The target is a DUF2188 domain-containing protein, possibly just one domain of it, with this sequence: MTRTARIEPIKEETQESIIVSGWRVVDVTDPNGKREISRHETEPQAIEAARNYERETSSEPGSQPDDTQDYDGSELPRD

The site spans several strands, part of a helix and an acidic loop near the C-terminus. The binder is an antibody Fv with a heavy chain (HC) and a light chain (LC), and it starts as: VH: EVKLQESGPSLVKPSQTLSLTCSVTGDSISRGPWSWIRQFPGNRLEYMGFVWGEEDTVYNPSLKSRISITRDTSKNQYYLDLNSVTTEDTAVYYCANYGLKYWGQGTTVTVSS VL: DIELTQSPATLSVTPGNSVSISCRASQSVTDSNGYKLLFWYQQKSHESPRLLIKYASFLESGIPSRFSGSGSGTDFTLSINSVETEDLAVYFCQQYMRFPPTFGGGTKLEIK

Co-folded model of the target and the binder:
Amino acid sequence: MTRTARIEPIKEETQESIIVSGWRVVDVTDPNGKREISRHETEPQAIEAARNYERETSSEPGSQPDDTQDYDGSELPRD
Amino acid sequence: EVKLQESGPSLVKPSQTLSLTCSVTGDSISRGPWSWIRQFPGNRLEYMGFVWGEEDTVYNPSLKSRISITRDTSKNQYYLDLNSVTTEDTAVYYCANYGLKYWGQGTTVTVSS
Amino acid sequence: DIELTQSPATLSVTPGNSVSISCRASQSVTDSNGYKLLFWYQQKSHESPRLLIKYASFLESGIPSRFSGSGSGTDFTLSINSVETEDLAVYFCQQYMRFPPTFGGGTKLEIK
């Protein structure tokens, strides 16, 4: 069974405005039951977490963690 | 393959509402956030806001109360409404994906009596 | 808002020479994992901005390798080695470490 994840902004109401306070990973495999998996400071952190989630929930025995599952984020840079 | 195109009037009178449409092809607008950006004479760019779900929007605080961004997933379009415009709203208006990788060609809106 | 200050405002160069464009942020654009939420764009006359550099230093697909980016913390640099006449444009840095995303004021590159 293959799980599909996406990332979404987290909006936060302050006294003066609505802002983006971070990014969350949501499991969207079930179109009627999306589920929040984790929260992150920045979009690239969330992208990495979503890729790891899809890799860890892959149903194929022996498959590589970075197989061909497409996620909207491209390859992330490293320091 | 993702393409965005702005459409709407090029001339708007002061105090009216500026209304623009962004038509998206090559991806579904339901898959993520979509943005409006404007560029003033003199090149200054201002991020205006984005929409990502049914009525899920965040706007630049500089524009709150005047700005509304909506979408229609059946037409694969999203929209900008900017109320009570002045000549200071004269700019080139762009639609773009949230990551600001895919941009429309831009549409020039002049606010003048 | 995070303010981005670019310098210089205008730069003239002879083709074949190299240039650097500076972008200074009013606060850090590096996240707790080390991702640098700083981007560079090229805008030619009558065109929309084109993404050149992601995450301070990563070249976007299809961009010539004479473009490069570097920097950390609040200080970032776009470098163009061996400038070509097609590089005539305005260059912008952009951040989205904090909402709203903001842009530098632009650097106009002129070709002598």
């Amino acid at each position: 069974m293959t799980r599909t994840a996406r990332i979404e902004p987290i909006k936060e109401e302050t006294q003066e405005s609505i802002i983006v306070s971070g990014w969350r990973v949501v499991d969207v495999t079930d179109p009627n039951g999306k589920r929040e998996i984790s929260r992150h400071e920045t979009e690239p952190q969330a992208i990495e977490a979503a890729r790891n989630y899809e890799r860890e929930t892959s149903s194929e025995p022996g498959s590589q963690p970075d197989d061909t599952q497409d996620y909207d984020g491209s390859e992330l840079p490293r320091d | 393959e993702v393409k965005l195109q702005e459409s709407g009037p090029s001339l708007v009178k002061p105090s009216q509402t500026l209304s623009l449409t962004c038509s998206v092809t090559g991806d579904s607008i339901s898959r993520g956030p979509w943005s409006w950006i404007r560029q003033f004479p003199g090149n200054r760019l201002e991020y205006m806001g984005f929409v990502w779900g049914e009525e899920d929007t965040v706007y630049n605080p500089s524009l709150k109360s005047r700005i509304s961004i909506t979408r229609d997933t059946s037409k694969n379009q999203y929209y900008l409404d900017l109320n009570s415009v002045t000549t200071e709203d004269t700019a080139v208006y762009y639609c773009a994906n949230y990551g600001l990788k895919y941009w429309g060609q831009g549409t020039t809106v002049t606010v003048s009596s | 808002d995070i303010e981005l200050t670019q310098s210089p405002a205008t730069l003239s160069v002879t083709p074949g020479n190299s240039v650097s464009i500076s972008c200074r942020a009013s606060q850090s654009v590096t996240d707790s994992n080390g991702y640098k939420l700083l981007f560079w764009y090229q805008q030619k006359s009558h065109e929309s901005p084109r993404l050149l550099i992601k995450y301070a230093s990563f070249l976007e697909s299809g961009i010539p390798s004479r473009f490069s980016g570097s920097g950390s913390g609040t200080d970032f640099t776009l470098s163009i080695n061996s400038v070509e006449t097609e590089d005539l444009a305005v260059y912008f840095c952009q951040q989205y470490m904090r909402f709203p995303p903001t842009f530098g004021g632009g650097t106009k590159l002129e070709i002598k």

Every structure and outcome here is computed, and none has been measured. Numbering runs sequentially along each chain, not by an antibody scheme. Binder residues are marked HC or LC, and unmarked residues belong to the target.

At the outset, the HC lies mainly against the strands, around Pro9, Lys11, Val20 and Trp23, while the LC meets the region from Glu41 to Glu48 and the loop at Leu76 and Pro77. Each mutant is made from the running best and compared with it.

Should we expect HC Pro33Gln to boost binding?

Prediction: Yes, a boost is likely. The proline, in CDR-H1, only grazes Pro9, whereas glutamine rests against both Pro9 and Trp23. Its longer side chain probably reaches a surface that the compact ring cannot. Elsewhere, Lys11 gains packing from HC Asp56 and a backbone hydrogen bond from HC Thr57. This mutant becomes the running best.

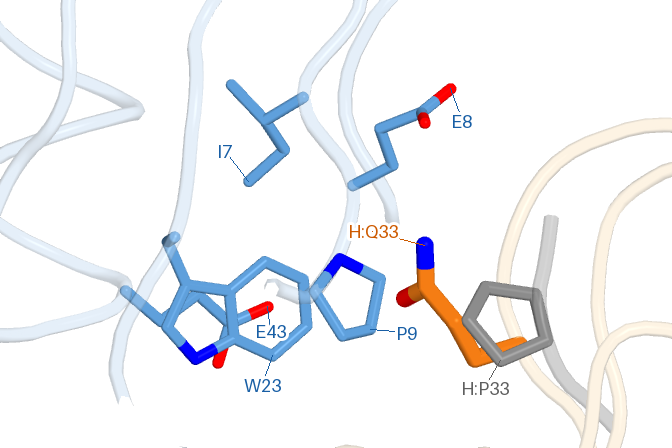
HC Pro33Gln beside Ile7, Pro9 and Trp23, with the old side chain in gray, the new one in orange and target residues in blue. Here and below, any dashes link polar atoms that lie close in one sampled model; a bond that most other predictions lack is treated as absent in the text.

How would you characterise the effect of HC Tyr98Glu on binding?

Prediction: Unfavourable, with binding expected to suffer. This CDR-H3 tyrosine lies against Trp23. Glutamate gives up that aromatic contact and brings a negative charge close to Glu43 and Asp70, which probably repel it. The hydrogen bond from LC Tyr96 to Glu43 is among the other losses. We keep the tyrosine.

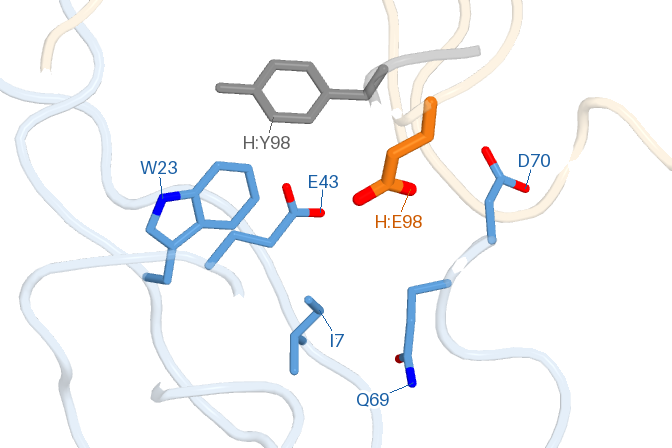
HC Tyr98Glu with Trp23, Glu43 and Asp70.

Is HC Glu55Asp a neutral change as far as binding goes?

Prediction: Yes, essentially neutral. Neither acid makes a lasting contact with the target from this CDR-H2 position, so shortening the side chain by one carbon seems to leave little to gain or lose. The running best stays as it is.

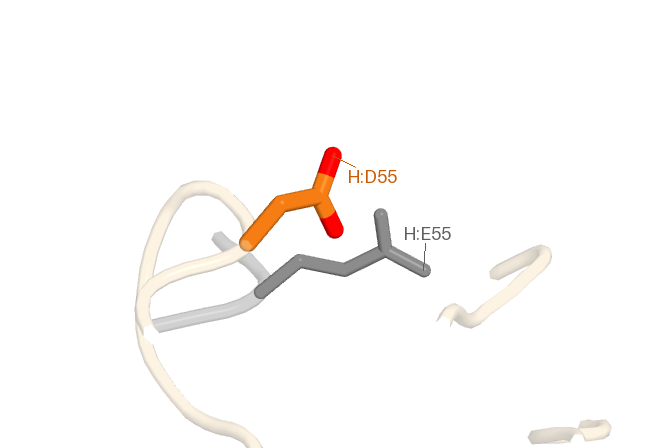
HC Glu55Asp, with no target residue near enough to draw.

Does the LC Phe58Asp mutant hold onto the target as well as the running best?

Prediction: Yes, about as well. Phenylalanine in CDR-L2 leans on Pro77, and aspartate keeps that contact despite being smaller and charged. The aromatic ring therefore appears dispensable here. With no gain, the change is not carried forward.

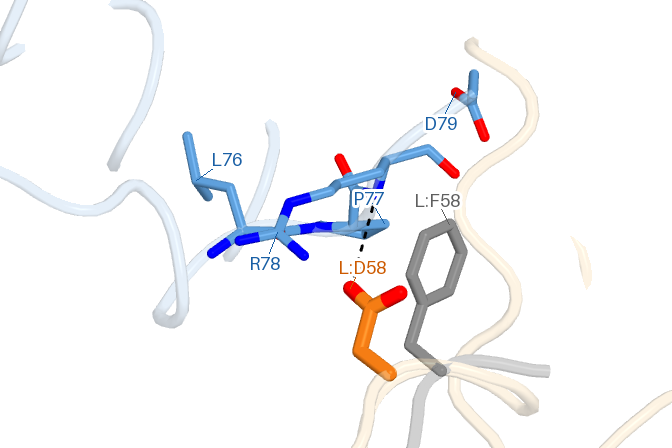
LC Phe58Asp beside Leu76, Pro77, Arg78 and Asp79.

Should we expect LC Phe58Leu to boost binding?

Prediction: No, expect little change. Leucine also meets Pro77. The binder shifts on the target, so that LC Gly34 forms a backbone-to-backbone hydrogen bond with Asp79, LC Lys36 touches the same residue, and LC Tyr35 reaches Leu76. Added contacts do not necessarily mean better predicted binding, and phenylalanine stays.

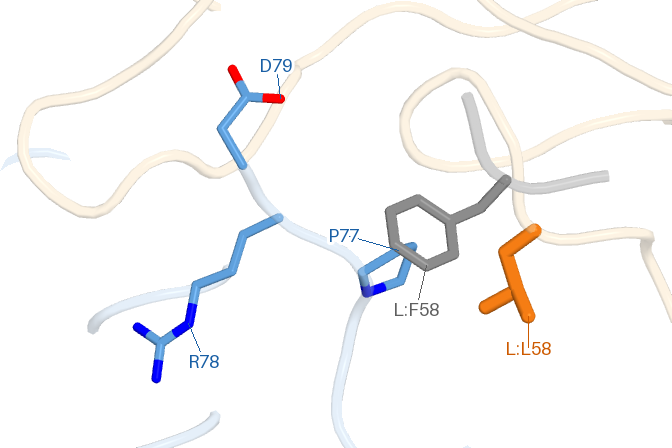
LC Phe58Leu beside Pro77, Arg78 and Asp79.

How would you characterise the effect of LC Phe99Tyr?

Prediction: Neutral, with modelled binding much the same. The CDR-L3 phenylalanine sits against Val20, and tyrosine touches both Val20 and Ile19. Either ring presumably covers this hydrophobic patch adequately, and the hydroxyl brings no clear advantage. The change is set aside.

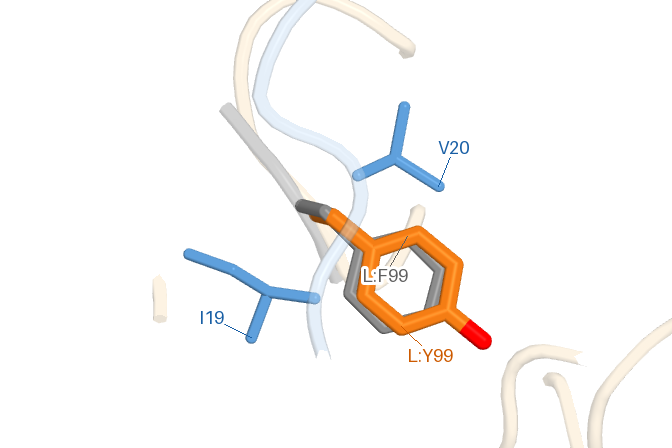
LC Phe99Tyr with Ile19 and Val20.

Is LC Leu37Phe a neutral change for binding?

Prediction: No, it is expected to be highly detrimental. Leucine in CDR-L1 nestles against Thr42 and Pro44, where the helix begins. The mutant cannot be placed reliably on the target, so we have no new contacts to read. One inference is that this spot suits leucine's size and shape, which a broad, rigid ring does not match. Leucine stays.

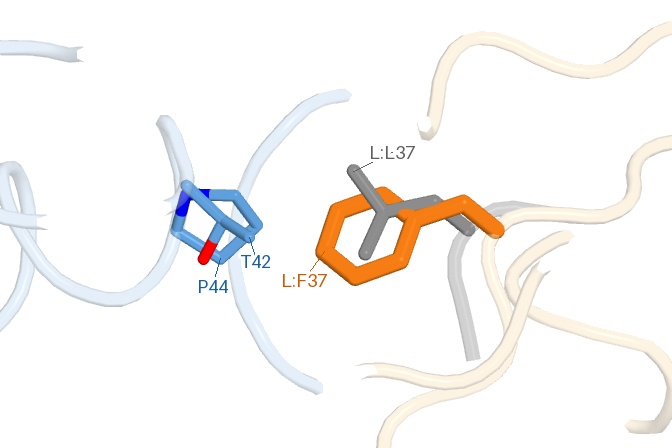
LC Leu37Phe with Thr42 and Pro44.

Does the HC Thr57Ser mutant hold onto the target as well as the running best?

Prediction: Yes, it should hold about equally well. The CDR-H2 threonine makes a backbone hydrogen bond to Lys11, while serine only brushes that residue. Meanwhile, HC Gly32 gains a backbone hydrogen bond to Asp70, which may offset the loss. We keep threonine.

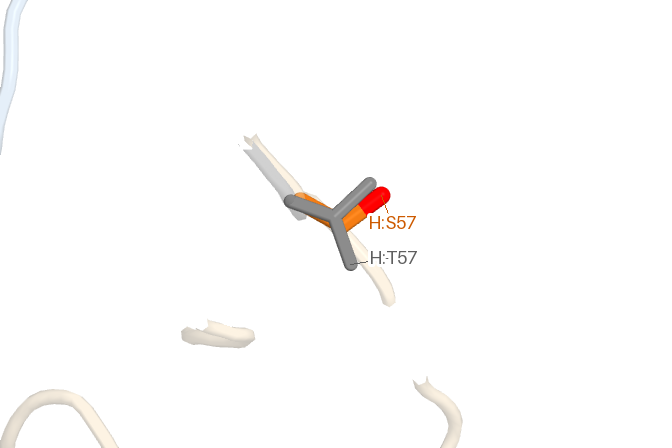
HC Thr57Ser, with no target residue close enough to show.

Should we expect HC Phe50Tyr to boost binding?

Prediction: No, expect a steep decline. This CDR-H2 phenylalanine contacts Pro9 and Val20, both nonpolar. With tyrosine, no trustworthy arrangement of the complex emerges, so any explanation is tentative. The added hydroxyl may crowd a tight space or be buried without a hydrogen-bonding partner. The change is dropped.

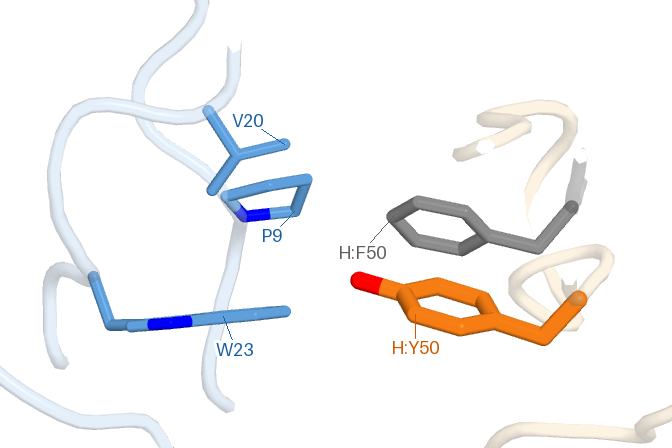
HC Phe50Tyr among Pro9, Val20 and Trp23.

How would you characterise the effect of LC Asp31Thr on binding?

Prediction: Strongly unfavourable, with binding expected to suffer badly. The CDR-L1 aspartate fits against Thr42 and Gln45 and hydrogen-bonds to both. The mutant's position on the target is uncertain. Threonine can form hydrogen bonds too, but its branched shape and single hydroxyl probably cannot reproduce the carboxylate's geometry. Aspartate stays.

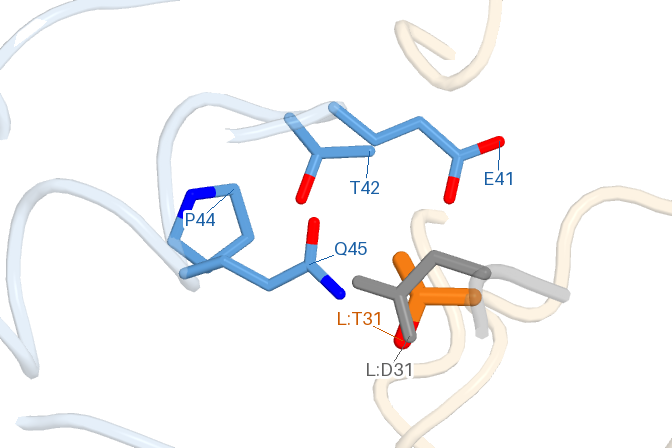
LC Asp31Thr with Glu41, Thr42, Pro44 and Gln45.

Is HC Thr57Tyr a neutral change as far as binding goes?

Prediction: Yes, roughly neutral. Tyrosine loses the backbone hydrogen bond to Lys11 and makes only glancing contact with it. HC Asp56 also loses its packing and salt bridge to Lys11, while HC Glu55 gains a backbone hydrogen bond there. That lysine seems able to exchange partners at little cost. The running best is unchanged.

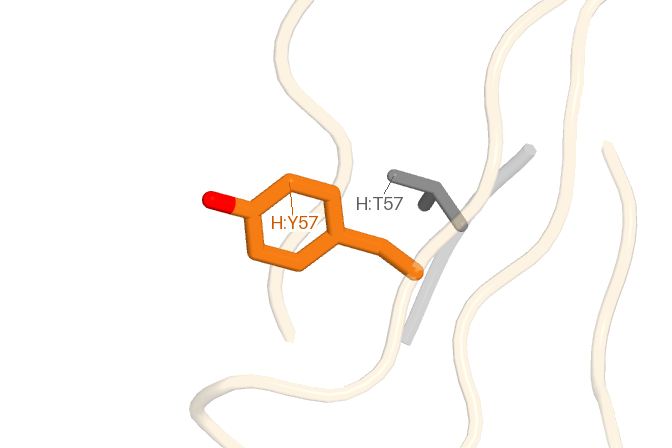
HC Thr57Tyr, with no target residue within drawing distance.

Does the LC Tyr35Ser mutant hold onto the target as well as the running best?

Prediction: No, it is expected to hold on far less well. This CDR-L1 tyrosine links helix and loop, lying against Pro44, Gln45 and Pro77 while hydrogen-bonding to Glu48. The serine mutant yields no dependable model of the complex. Serine retains a hydroxyl, but probably lacks the reach and surface to do either job. We keep tyrosine.

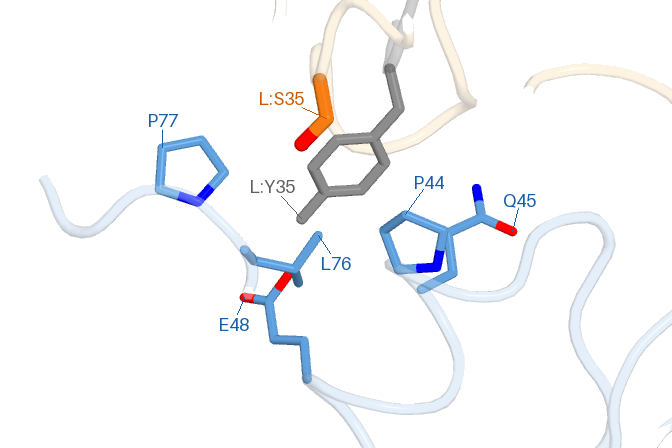
LC Tyr35Ser with Pro44, Gln45, Glu48, Leu76 and Pro77.

Should we expect HC Arg31Gln to boost binding?

Prediction: No, expect about the same binding. The CDR-H1 arginine lies against Arg6, putting two positive charges together, and glutamine replaces that pairing with a hydrogen bond. This looks like better chemistry, so the contacts do not explain the lack of a gain. The change is not adopted.

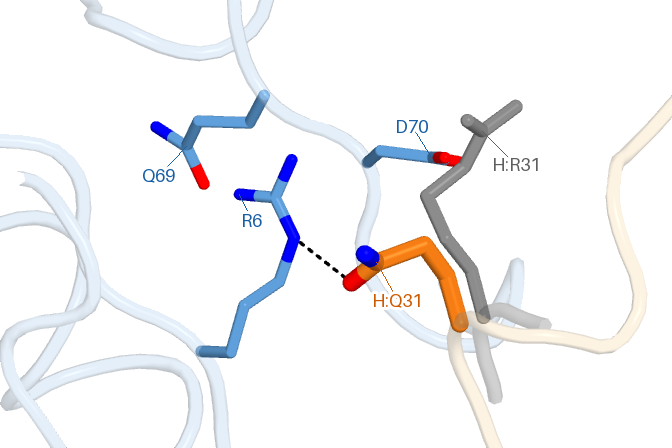
HC Arg31Gln near Arg6, Gln69 and Asp70.

How would you characterise the effect of LC Leu37Lys?

Prediction: Very unfavourable, with a large fall in modelled binding. Leucine rests on Thr42 and Pro44, whereas the lysine mutant finds no convincing placement. Burying a charge there is probably costly. Taken with the phenylalanine result, this suggests a need for a side chain that is both nonpolar and moderate in size. Leucine remains.

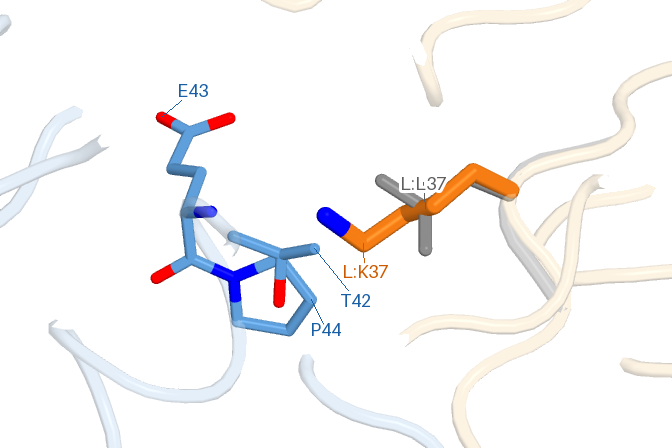
LC Leu37Lys laid onto the earlier design's pose, beside Thr42, Glu43 and Pro44.

Is LC Tyr55Asp a neutral change for binding?

Prediction: No, it is expected to be detrimental. The CDR-L2 tyrosine covers Pro44, Leu76 and Pro77, while aspartate touches Tyr71 instead. The binder shifts, and LC Tyr35 and LC Phe58 both lose contact with Pro77. A small acid is probably a poor substitute for a ring across this nonpolar patch. Tyrosine stays.

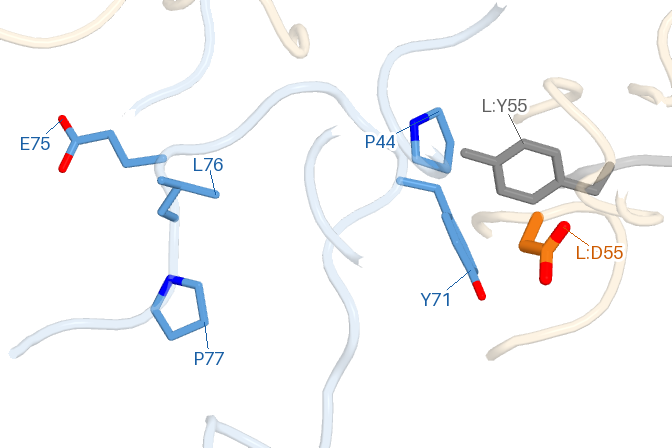
LC Tyr55Asp with Pro44, Tyr71, Leu76 and Pro77.

Does the HC Phe50Ile mutant hold onto the target as well as the running best?

Prediction: Yes, and it is expected to hold even better. Isoleucine only skims Pro9 and Val20, where phenylalanine makes fuller contact. However, HC Trp52 gains contact with Glu8, and LC Tyr35 with Leu76. Lys11 takes a backbone hydrogen bond from HC Glu55 while losing its ties to HC Asp56 and HC Thr57, salt bridge included. These exchanges do not clearly explain the gain. Limited room would fit all three side chains, with isoleucine letting its neighbours settle and tyrosine crowding them. The change is kept.

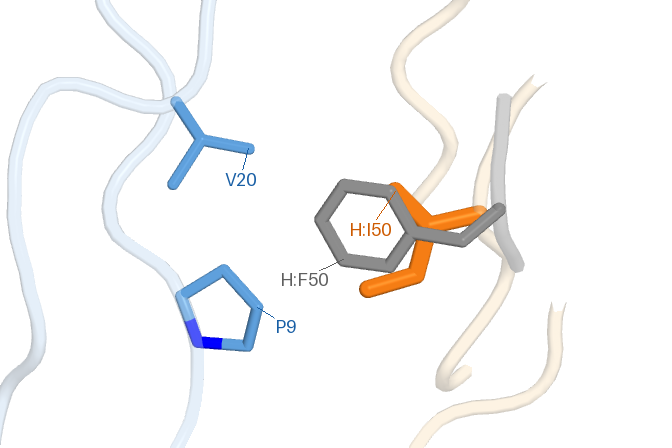
HC Phe50Ile with Pro9 and Val20.

The best design overall carries HC Pro33Gln and HC Phe50Ile. It is predicted to bind far better than the starting design, with moderate confidence in the modelled interface. Its sequence is: VH: EVKLQESGPSLVKPSQTLSLTCSVTGDSISRGQWSWIRQFPGNRLEYMGIVWGEEDTVYNPSLKSRISITRDTSKNQYYLDLNSVTTEDTAVYYCANYGLKYWGQGTTVTVSS VL: DIELTQSPATLSVTPGNSVSISCRASQSVTDSNGYKLLFWYQQKSHESPRLLIKYASFLESGIPSRFSGSGSGTDFTLSINSVETEDLAVYFCQQYMRFPPTFGGGTKLEIK

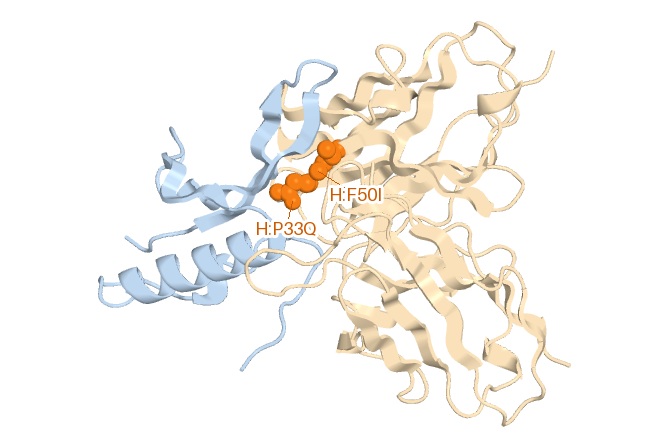
The whole final complex, with the target in pale blue, the binder in pale orange, and HC Gln33 and HC Ile50 as orange spheres.

So what does this target want from a binder? Along the strands, the predictions favour HC Gln33, which in the final model reaches Pro9 and Trp23 and hydrogen-bonds to the backbone of Ile7. They also favour a compact hydrophobic side chain, HC Ile50, near Pro9 and Val20, and the ring of HC Tyr98 against Trp23.

Around the helix and loop, they favour keeping LC Asp31 for its hydrogen bonds to Thr42 and Gln45, and the medium-sized, nonpolar LC Leu37 against Thr42 and Pro44. The rings of LC Tyr35 and LC Tyr55 span from Pro44 to the loop around Leu76, with the former also bonding to Glu48. HC positions 31, 55 and 57 and LC positions 58 and 99 tolerate the changes tried, without predicted benefit.

The predictions argue against an acid at HC 98, close to Glu43 and Asp70, and against tyrosine at HC 50. They likewise disfavour threonine at LC 31, a bulky ring or positive charge at LC 37, and small polar replacements for the tyrosines at LC 35 and LC 55.